Q: How does a binder grip a site made entirely of loops, where greasy and aromatic side chains lie among polar ones and backbone groups that need hydrogen-bond partners? The target is a BspA family leucine-rich repeat surface protein from Mycoplasma mycoides, possibly a single domain of it.

Target sequence: MDEMFYGATNFDQDISNWNTENVKSMSGLFAGAENFNQSLNSWNVSKVTQMSYMFHEAKKFNQHLDKWNVSSVIDMESMFLSAESFNGKIDNWNVQNVNKLGEMFLSAVKFSQNLSKWKIKENVFENSRNIFNKTYGYEREVSEAWRRNK

Starting minibinder, 78 residues: MLTYDQGRRKLPVLRRQALAVIEKARGLDPSSPEGQRLARQYVEGARQANQINRDHPDLPEAEELADELAVEIARALQ

Co-folded model of the target and the binder:
Amino acid sequence: MDEMFYGATNFDQDISNWNTENVKSMSGLFAGAENFNQSLNSWNVSKVTQMSYMFHEAKKFNQHLDKWNVSSVIDMESMFLSAESFNGKIDNWNVQNVNKLGEMFLSAVKFSQNLSKWKIKENVFENSRNIFNKTYGYEREVSEAWRRNK
Amino acid sequence: MLTYDQGRRKLPVLRRQALAVIEKARGLDPSSPEGQRLARQYVEGARQANQINRDHPDLPEAEELADELAVEIARALQ
Repeated sequence: MDEMFYGATNFDQDISNWNTENVKSMSGLFAGAENFNQSLNSWNVSKVTQMSYMFHEAKKFNQHLDKWNVSSVIDMESMFLSAESFNGKIDNWNVQNVNKLGEMFLSAVKFSQNLSKWKIKENVFENSRNIFNKTYGYEREVSEAWRRNK
Repeated sequence: MLTYDQGRRKLPVLRRQALAVIEKARGLDPSSPEGQRLARQYVEGARQANQINRDHPDLPEAEELADELAVEIARALQ
């Protein structure tokens, strides 16, 4: 499903009924879909390994994703880069297999979910740059927790 | 990178090709092997239209095509 709605600026169709159970990659799926704001919480993402840039510049997207099983995901680089409205619930995600987090929330100016419970591999945290926007209110608490949660 | 005129001339061809793929995809499960294969074919054409749109923001036909194709593939897949 990679890039299916890339750059579809005005796209905002309800696709919550799609069967996604065998999808393995969603890289860039809504990148540049600036007006998209439909719920995706019903999607089965349990086999997805690639989510890089999935909501890059999805400027209106603000939906909860707390029902997603992301335990197979390896790459979340830039997933919410410049997702300016996003503040969906994702604090319960199992991200222990993620190898890339760089720029995940850079310019996600409204994102304020406390991610201190996430367990991140040490080498991934040390090697991932600019994960949070500078206005993120939990960056210190999260950084300390992530260093302890090896 | 295509020029403005190359991009503009390519849009009708991309539209015809993408709509043909969308029609083959109608009613398919996006998780099925055939649904996934057709989705990749769709993206190949749609990516080109989206690249023309990014490269030439003064070419409104490229944005219109990208938006049309997104609606049509979303309505076609189950």

A: It has to match shape and polarity together. Each step tests a mutation in the binder against the template, meaning the best design so far. All structures and outcomes here are computed predictions, and binding has not been measured.

Q: What does Arg75Leu, in helix 3, do?

A: Predicted binding is about the same, so the template stays. Arginine and leucine both only graze the target's Gln13, which suggests that the interface depends little on this side chain.

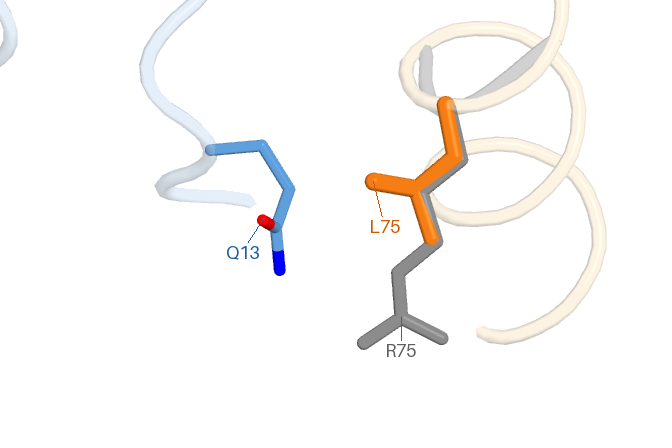
Arg75Leu beside target Gln13, with the old side chain gray, the new one orange and the target's residues blue. Dashes in these pictures mark polar contacts in a single prediction; the text goes by what most predictions agree on, which may be fewer bonds.

Q: And Pro30Glu, in the loop before helix 2?

A: That is a far poorer predicted binder. Proline rests against target Trp18, whereas glutamate lies against Asn19. The binder's neighboring Ser31 gains a hydrogen bond to the Asn19 side chain but loses those to the target backbone at Asn19, Glu21 and Asn22. A charged group probably suits this spot beside an aromatic ring badly.

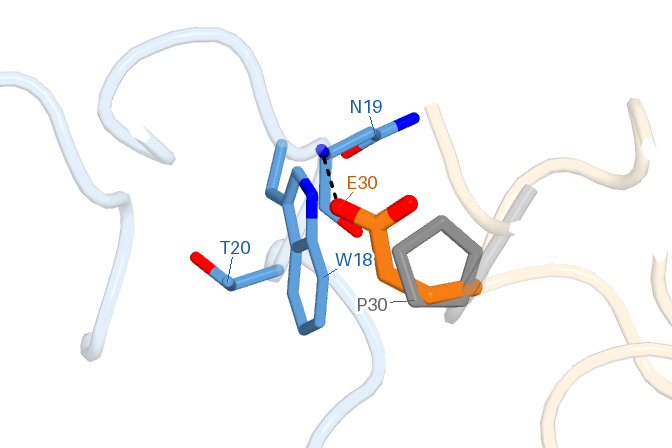
Pro30Glu with target Trp18, Asn19 and Thr20.

Q: How does Val71Leu fare in helix 3?

A: It makes a much poorer predicted binder. Leucine still meets target Gln13, but helix 2 loses contacts: Ala39 with target Met4, Val43 with Glu3, and Asn50 with the Tyr6 backbone. The differently branched side chain may shift how the helices sit.

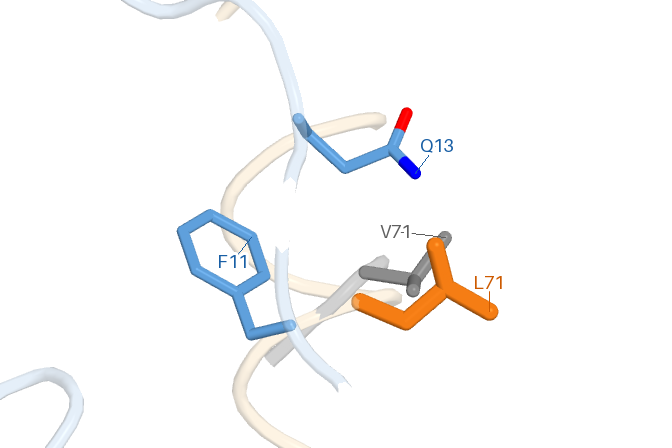
Val71Leu with target Phe11 and Gln13.

Q: What about Leu77Val, in the binder's tail?

A: Predicted binding falls sharply. Leucine lies against target Trp18, and with valine the binder has no reliable placement. The shorter side chain may fail to reach the ring, though there are no new contacts to confirm that.

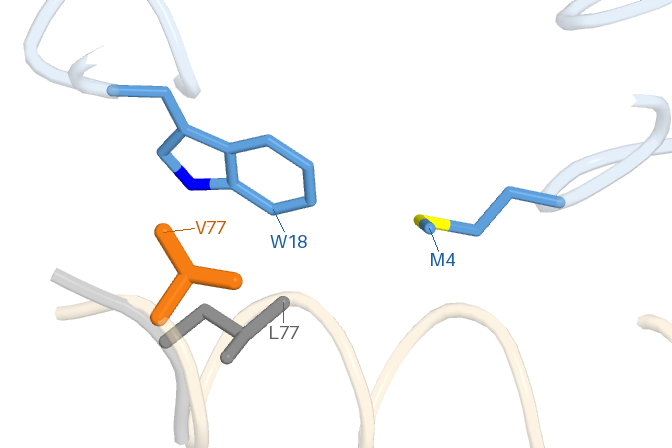
Leu77Val with target Met4 and Trp18.

Q: Back at position 71, what comes of Val71Ser?

A: A far poorer predicted binder results. Serine trades packing against target Gln13 for a hydrogen bond to it. Helix 2 picks up contacts with the target's first residues, while binder Asp29 and Ser31 lose hydrogen bonds to target Asn19. Valine's nonpolar shape seems to help seat the whole binder.

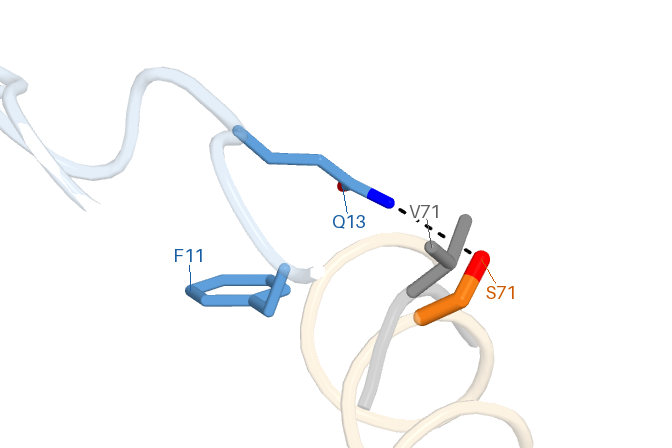
Val71Ser with target Phe11 and Gln13.

Q: What happens with Asp67Tyr, also in helix 3?

A: It is a much poorer predicted binder. Aspartate hydrogen-bonds to the target backbone at Thr9 and Asn10, and to the Asn10 side chain. With tyrosine, no dependable complex emerges. A large ring probably cannot fit where a compact polar group meets the loop.

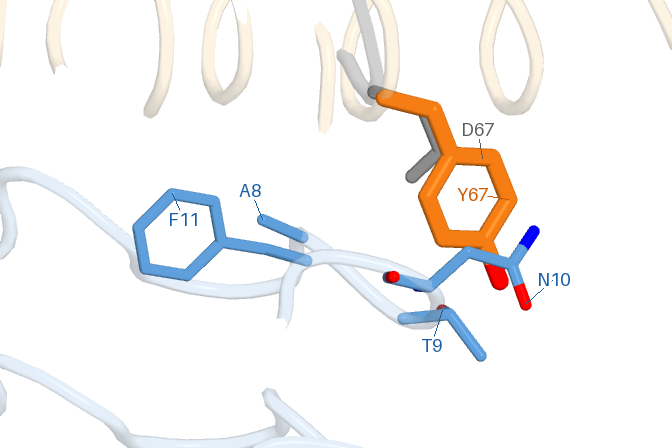
Asp67Tyr laid onto the template's pose, with target Ala8, Thr9, Asn10 and Phe11.

Q: And Ala70Trp, a turn further along?

A: This too is a far poorer predicted binder. Alanine's methyl group nestles against target Phe5 and Phe11, and the tryptophan variant cannot be placed with any certainty. Those rings likely leave too little room for another.

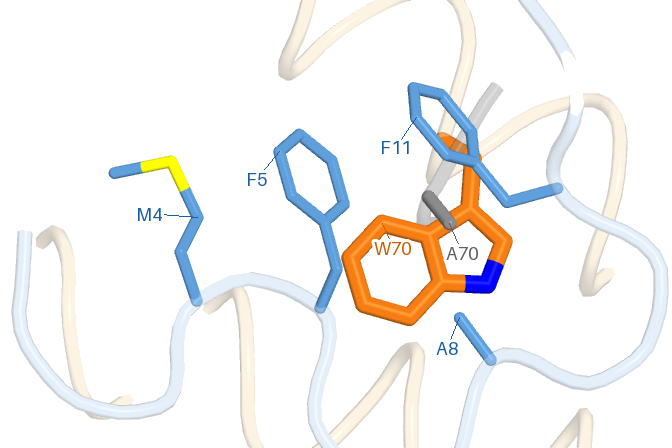
Ala70Trp with target Met4, Phe5, Ala8 and Phe11.

Q: How does Ala70Met compare with the template?

A: Predicted binding is again far poorer, and the binder's position is uncertain. Methionine is flexible and generally suits aromatic neighbors, so size is the likely obstacle beside the target's phenylalanines.

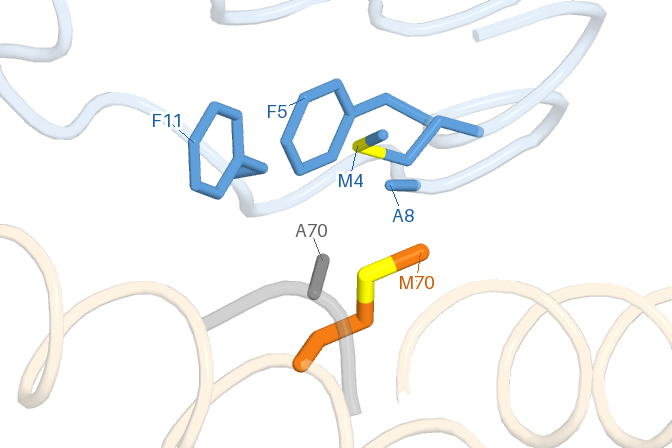
Ala70Met with target Met4, Phe5, Ala8 and Phe11.

Q: What does Pro30Val do in the loop?

A: It gives a far better predicted binder and becomes the template. Valine keeps the contact with target Trp18 and also reaches Met1. The backbones of binder Ala74 and Leu77 gain hydrogen bonds to Trp18, although Ser31 loses its packing against target Asn19 and its bonds to the Glu21 and Asn22 backbone. Valine plausibly covers this hydrophobic patch more fully than proline, without glutamate's charge.

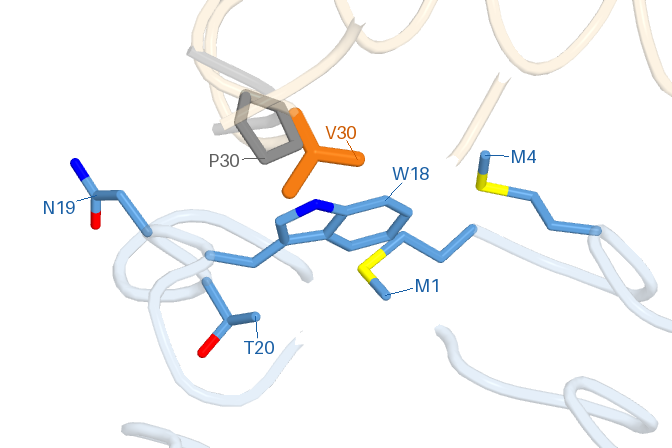
Pro30Val with target Met1, Met4, Trp18, Asn19 and Thr20.

Q: And next door, Ser31Phe?

A: Against the new template, it is a much poorer predicted binder. Serine hydrogen-bonds to the target's Asn19 backbone and touches Thr20 and Asn22. Phenylalanine instead leans on Asn19, Thr20 and Val23 without those bonds, while binder Asp29 loses Asn19 and Val30 loses Met1. The ring appears to displace the binder's loop.

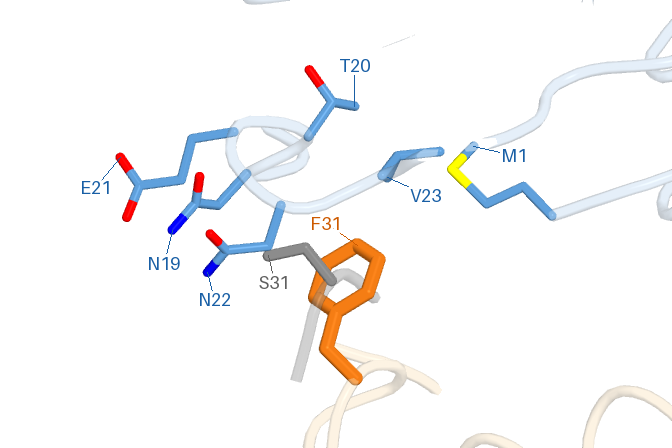
Ser31Phe with target Met1 and Asn19 through Val23.

Q: What about Arg54Trp, in helix 2?

A: Predicted binding drops steeply. Arginine donates a hydrogen bond to target Tyr6, and the tryptophan variant has no trustworthy docking arrangement. A rigid ring may be unable to stand in for a long, flexible chain with a polar tip.

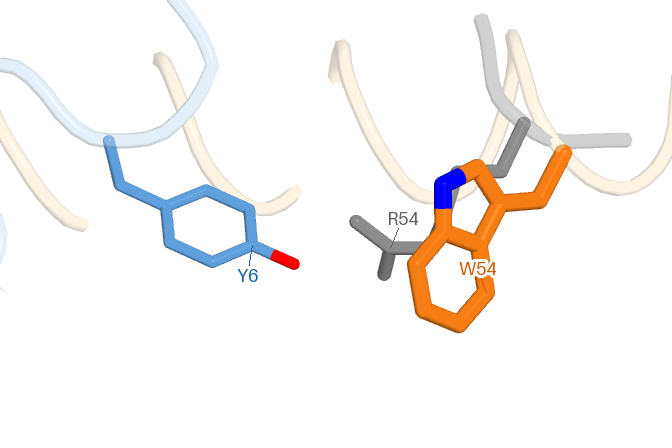
Arg54Trp laid onto the template's pose, with target Tyr6.

Q: How does Val71Ile turn out?

A: It is an equally good predicted binder, near enough, and valine stays. Isoleucine rests against target Gln13 as valine does. Both branch at the beta carbon, unlike leucine and serine, so that nonpolar shape may be what this position needs.

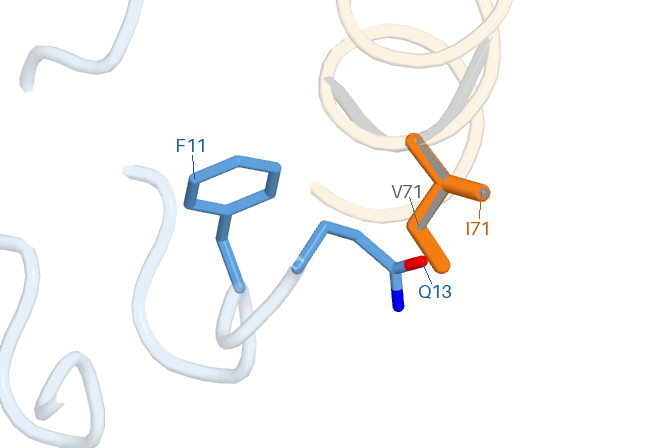
Val71Ile with target Phe11 and Gln13.

Q: What follows from Ala74Met, in helix 3?

A: The result is a far poorer predicted binder. Alanine sits against target Phe5 and Phe11, with its backbone bonded to Trp18. Methionine touches Phe11, Gln13, Ile15 and Trp18, but that hydrogen bond goes, and both it and binder Ile73 lose Phe5. The added bulk probably props the helix away from that ring.

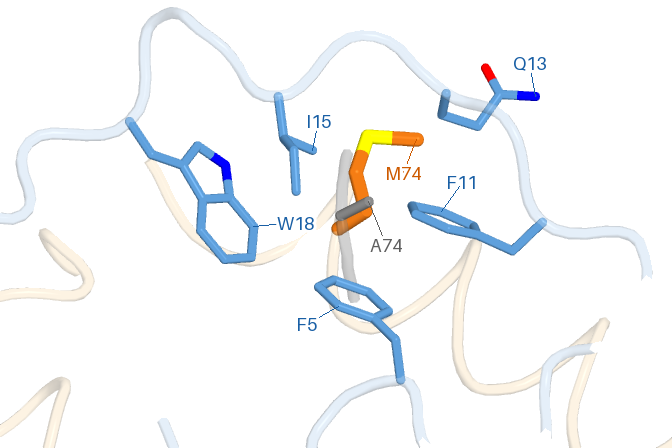
Ala74Met with target Phe5, Phe11, Gln13, Ile15 and Trp18.

Q: And Ser31Ile, back in the loop?

A: That makes a much poorer predicted binder. Isoleucine contacts target Asn19, Thr20 and Glu21 but lacks serine's bonds to the backbone. Binder Asp29 loses Asn19 again, and Ala74 loses its bond to Trp18. Together with phenylalanine, this suggests a need for a small hydrogen-bonding side chain.

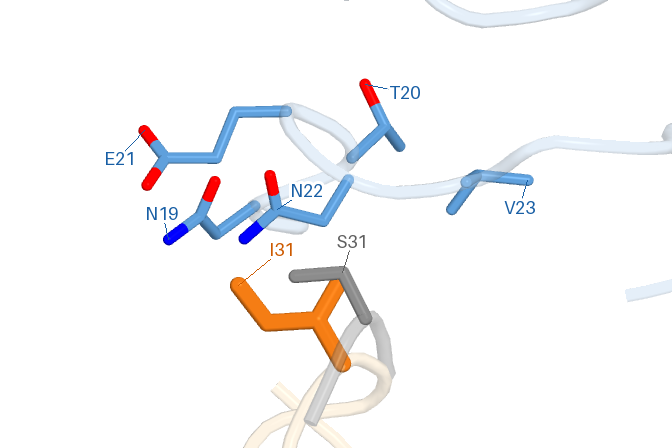
Ser31Ile with target Asn19 through Val23.

Q: Where does Ala70Leu land?

A: It is far poorer than the template in predicted binding. Leucine keeps target Phe5 but exchanges Phe11 for Ala8. Binder Asn50 loses Tyr6, and Asp67 loses its bond to the Thr9 backbone. Tryptophan, methionine and leucine all point to a space too tight for a large side chain.

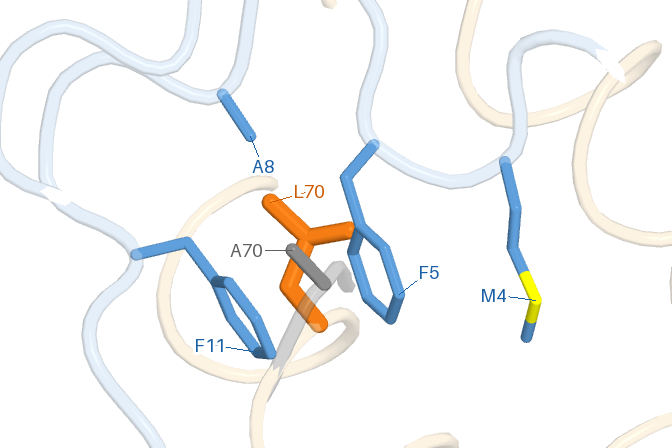
Ala70Leu with target Met4, Phe5, Ala8 and Phe11.

Q: What does Gln78Asn do at the binder's C-terminus?

A: Predicted binding is essentially unchanged, and the mutation is not kept. Glutamine only brushes target Trp18 and Asn19, while asparagine forms a main-chain hydrogen bond with the Asn19 backbone. A bond at a presumably mobile chain end may be worth little.

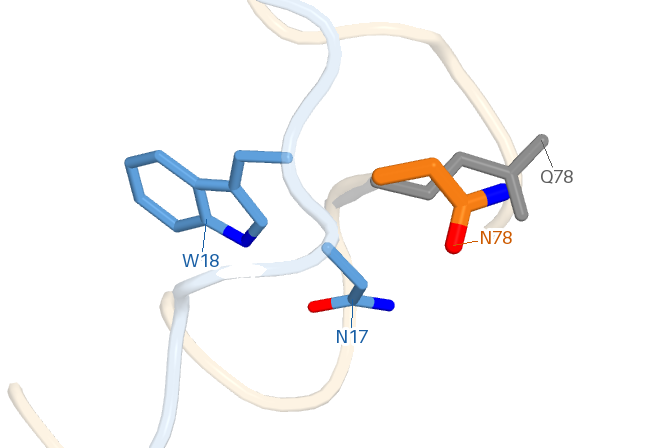
Gln78Asn with target Asn17 and Trp18.

Q: How about Glu63Gln, in helix 3?

A: This step yields a better predicted binder, which becomes the template. Glutamine keeps glutamate's hydrogen bond to target Thr9 and adds one to the Gly7 backbone. An amide can donate to a backbone carbonyl, which a carboxylate cannot, and that likely explains the gain.

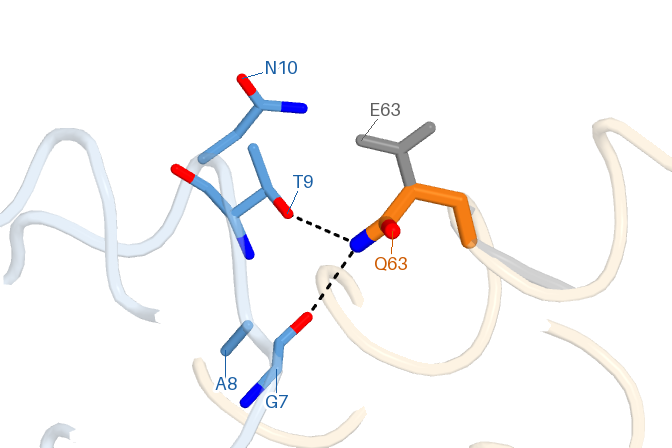
Glu63Gln with target Gly7, Ala8, Thr9 and Asn10.

Q: What is the effect of Asp29Ser, in the loop?

A: It is a comparable predicted binder, so aspartate stays. Aspartate touches and hydrogen-bonds to target Asn19, whereas serine bonds to that residue's backbone. Nearby contacts reshuffle, with target Thr20 passing from binder Ser31 to Val30, and the changes seem to cancel out.

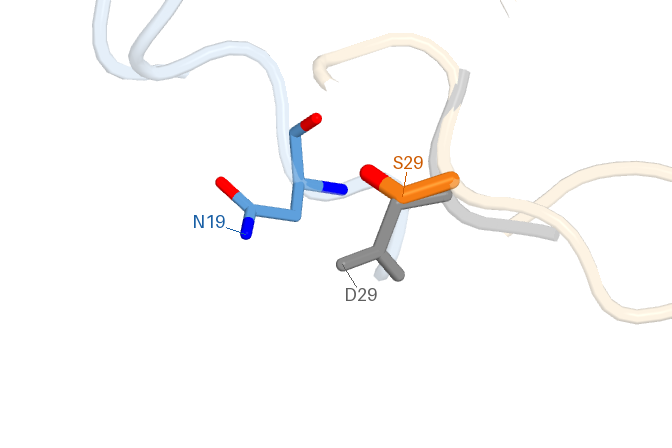
Asp29Ser with target Asn19.

Q: And Asp67Ser, in helix 3?

A: That is a poorer predicted binder. Serine keeps the bonds to the target backbone at Thr9 and Asn10 but loses the one to the Asn10 side chain. Binder Gln63 also loses Gly7, and Ile73 loses Phe5. Serine apparently fits more easily than tyrosine, yet does only part of aspartate's job.

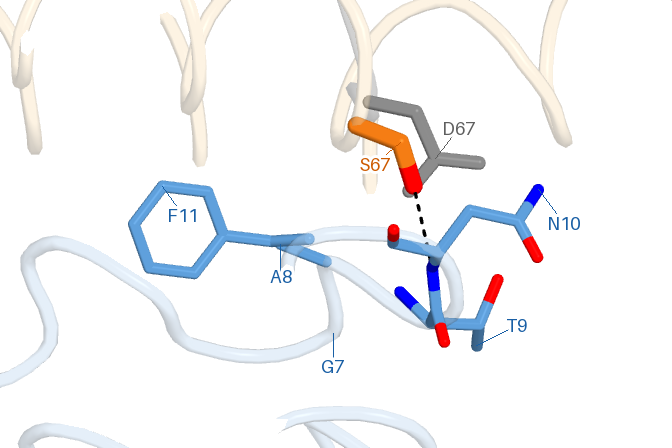
Asp67Ser with target Gly7 through Phe11.

Q: Which design is best overall?

A: The one carrying Pro30Val and Glu63Gln. It is a far better predicted binder than the start, and its interface is modelled with confidence.

Its sequence: MLTYDQGRRKLPVLRRQALAVIEKARGLDVSSPEGQRLARQYVEGARQANQINRDHPDLPEAQELADELAVEIARALQ

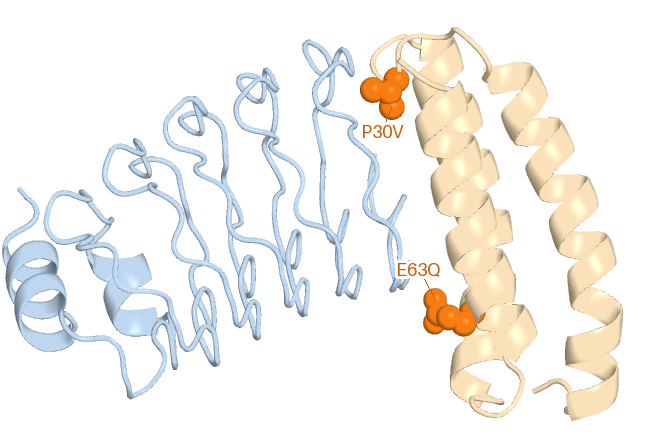
The whole final complex, with the target pale blue, the binder pale orange, and the Pro30Val and Glu63Gln side chains as orange spheres.

Q: So what does this target want from a binder?

A: The predictions favor closely fitted nonpolar side chains at the target's aromatic residues. That means alanine at binder positions 70 and 74 against Phe5 and Phe11, valine at 30 against Met1 and Trp18, and leucine at 77 against Trp18. Alongside them, position 71 does best with valine or isoleucine against target Gln13.

Around that core, they favor polar groups that bond to the target's loops, especially the backbone: binder Ser31 to Asn19, Gln63 to Gly7 and Thr9, Asp67 to Thr9 and Asn10, and Arg54 to the Tyr6 side chain. Binder Arg47 also forms a salt bridge with target Glu3, though no step tests it. Positions 29, 75 and 78 tolerate the mutations tried.

The predictions disfavor bulk at 31, 67, 70 and 74, glutamate at 30, tryptophan at 54, leucine or serine at 71, and shortening 77 to valine. A larger side chain can find new contacts while costing others across the interface, so a mutation is best judged by how the whole binder sits.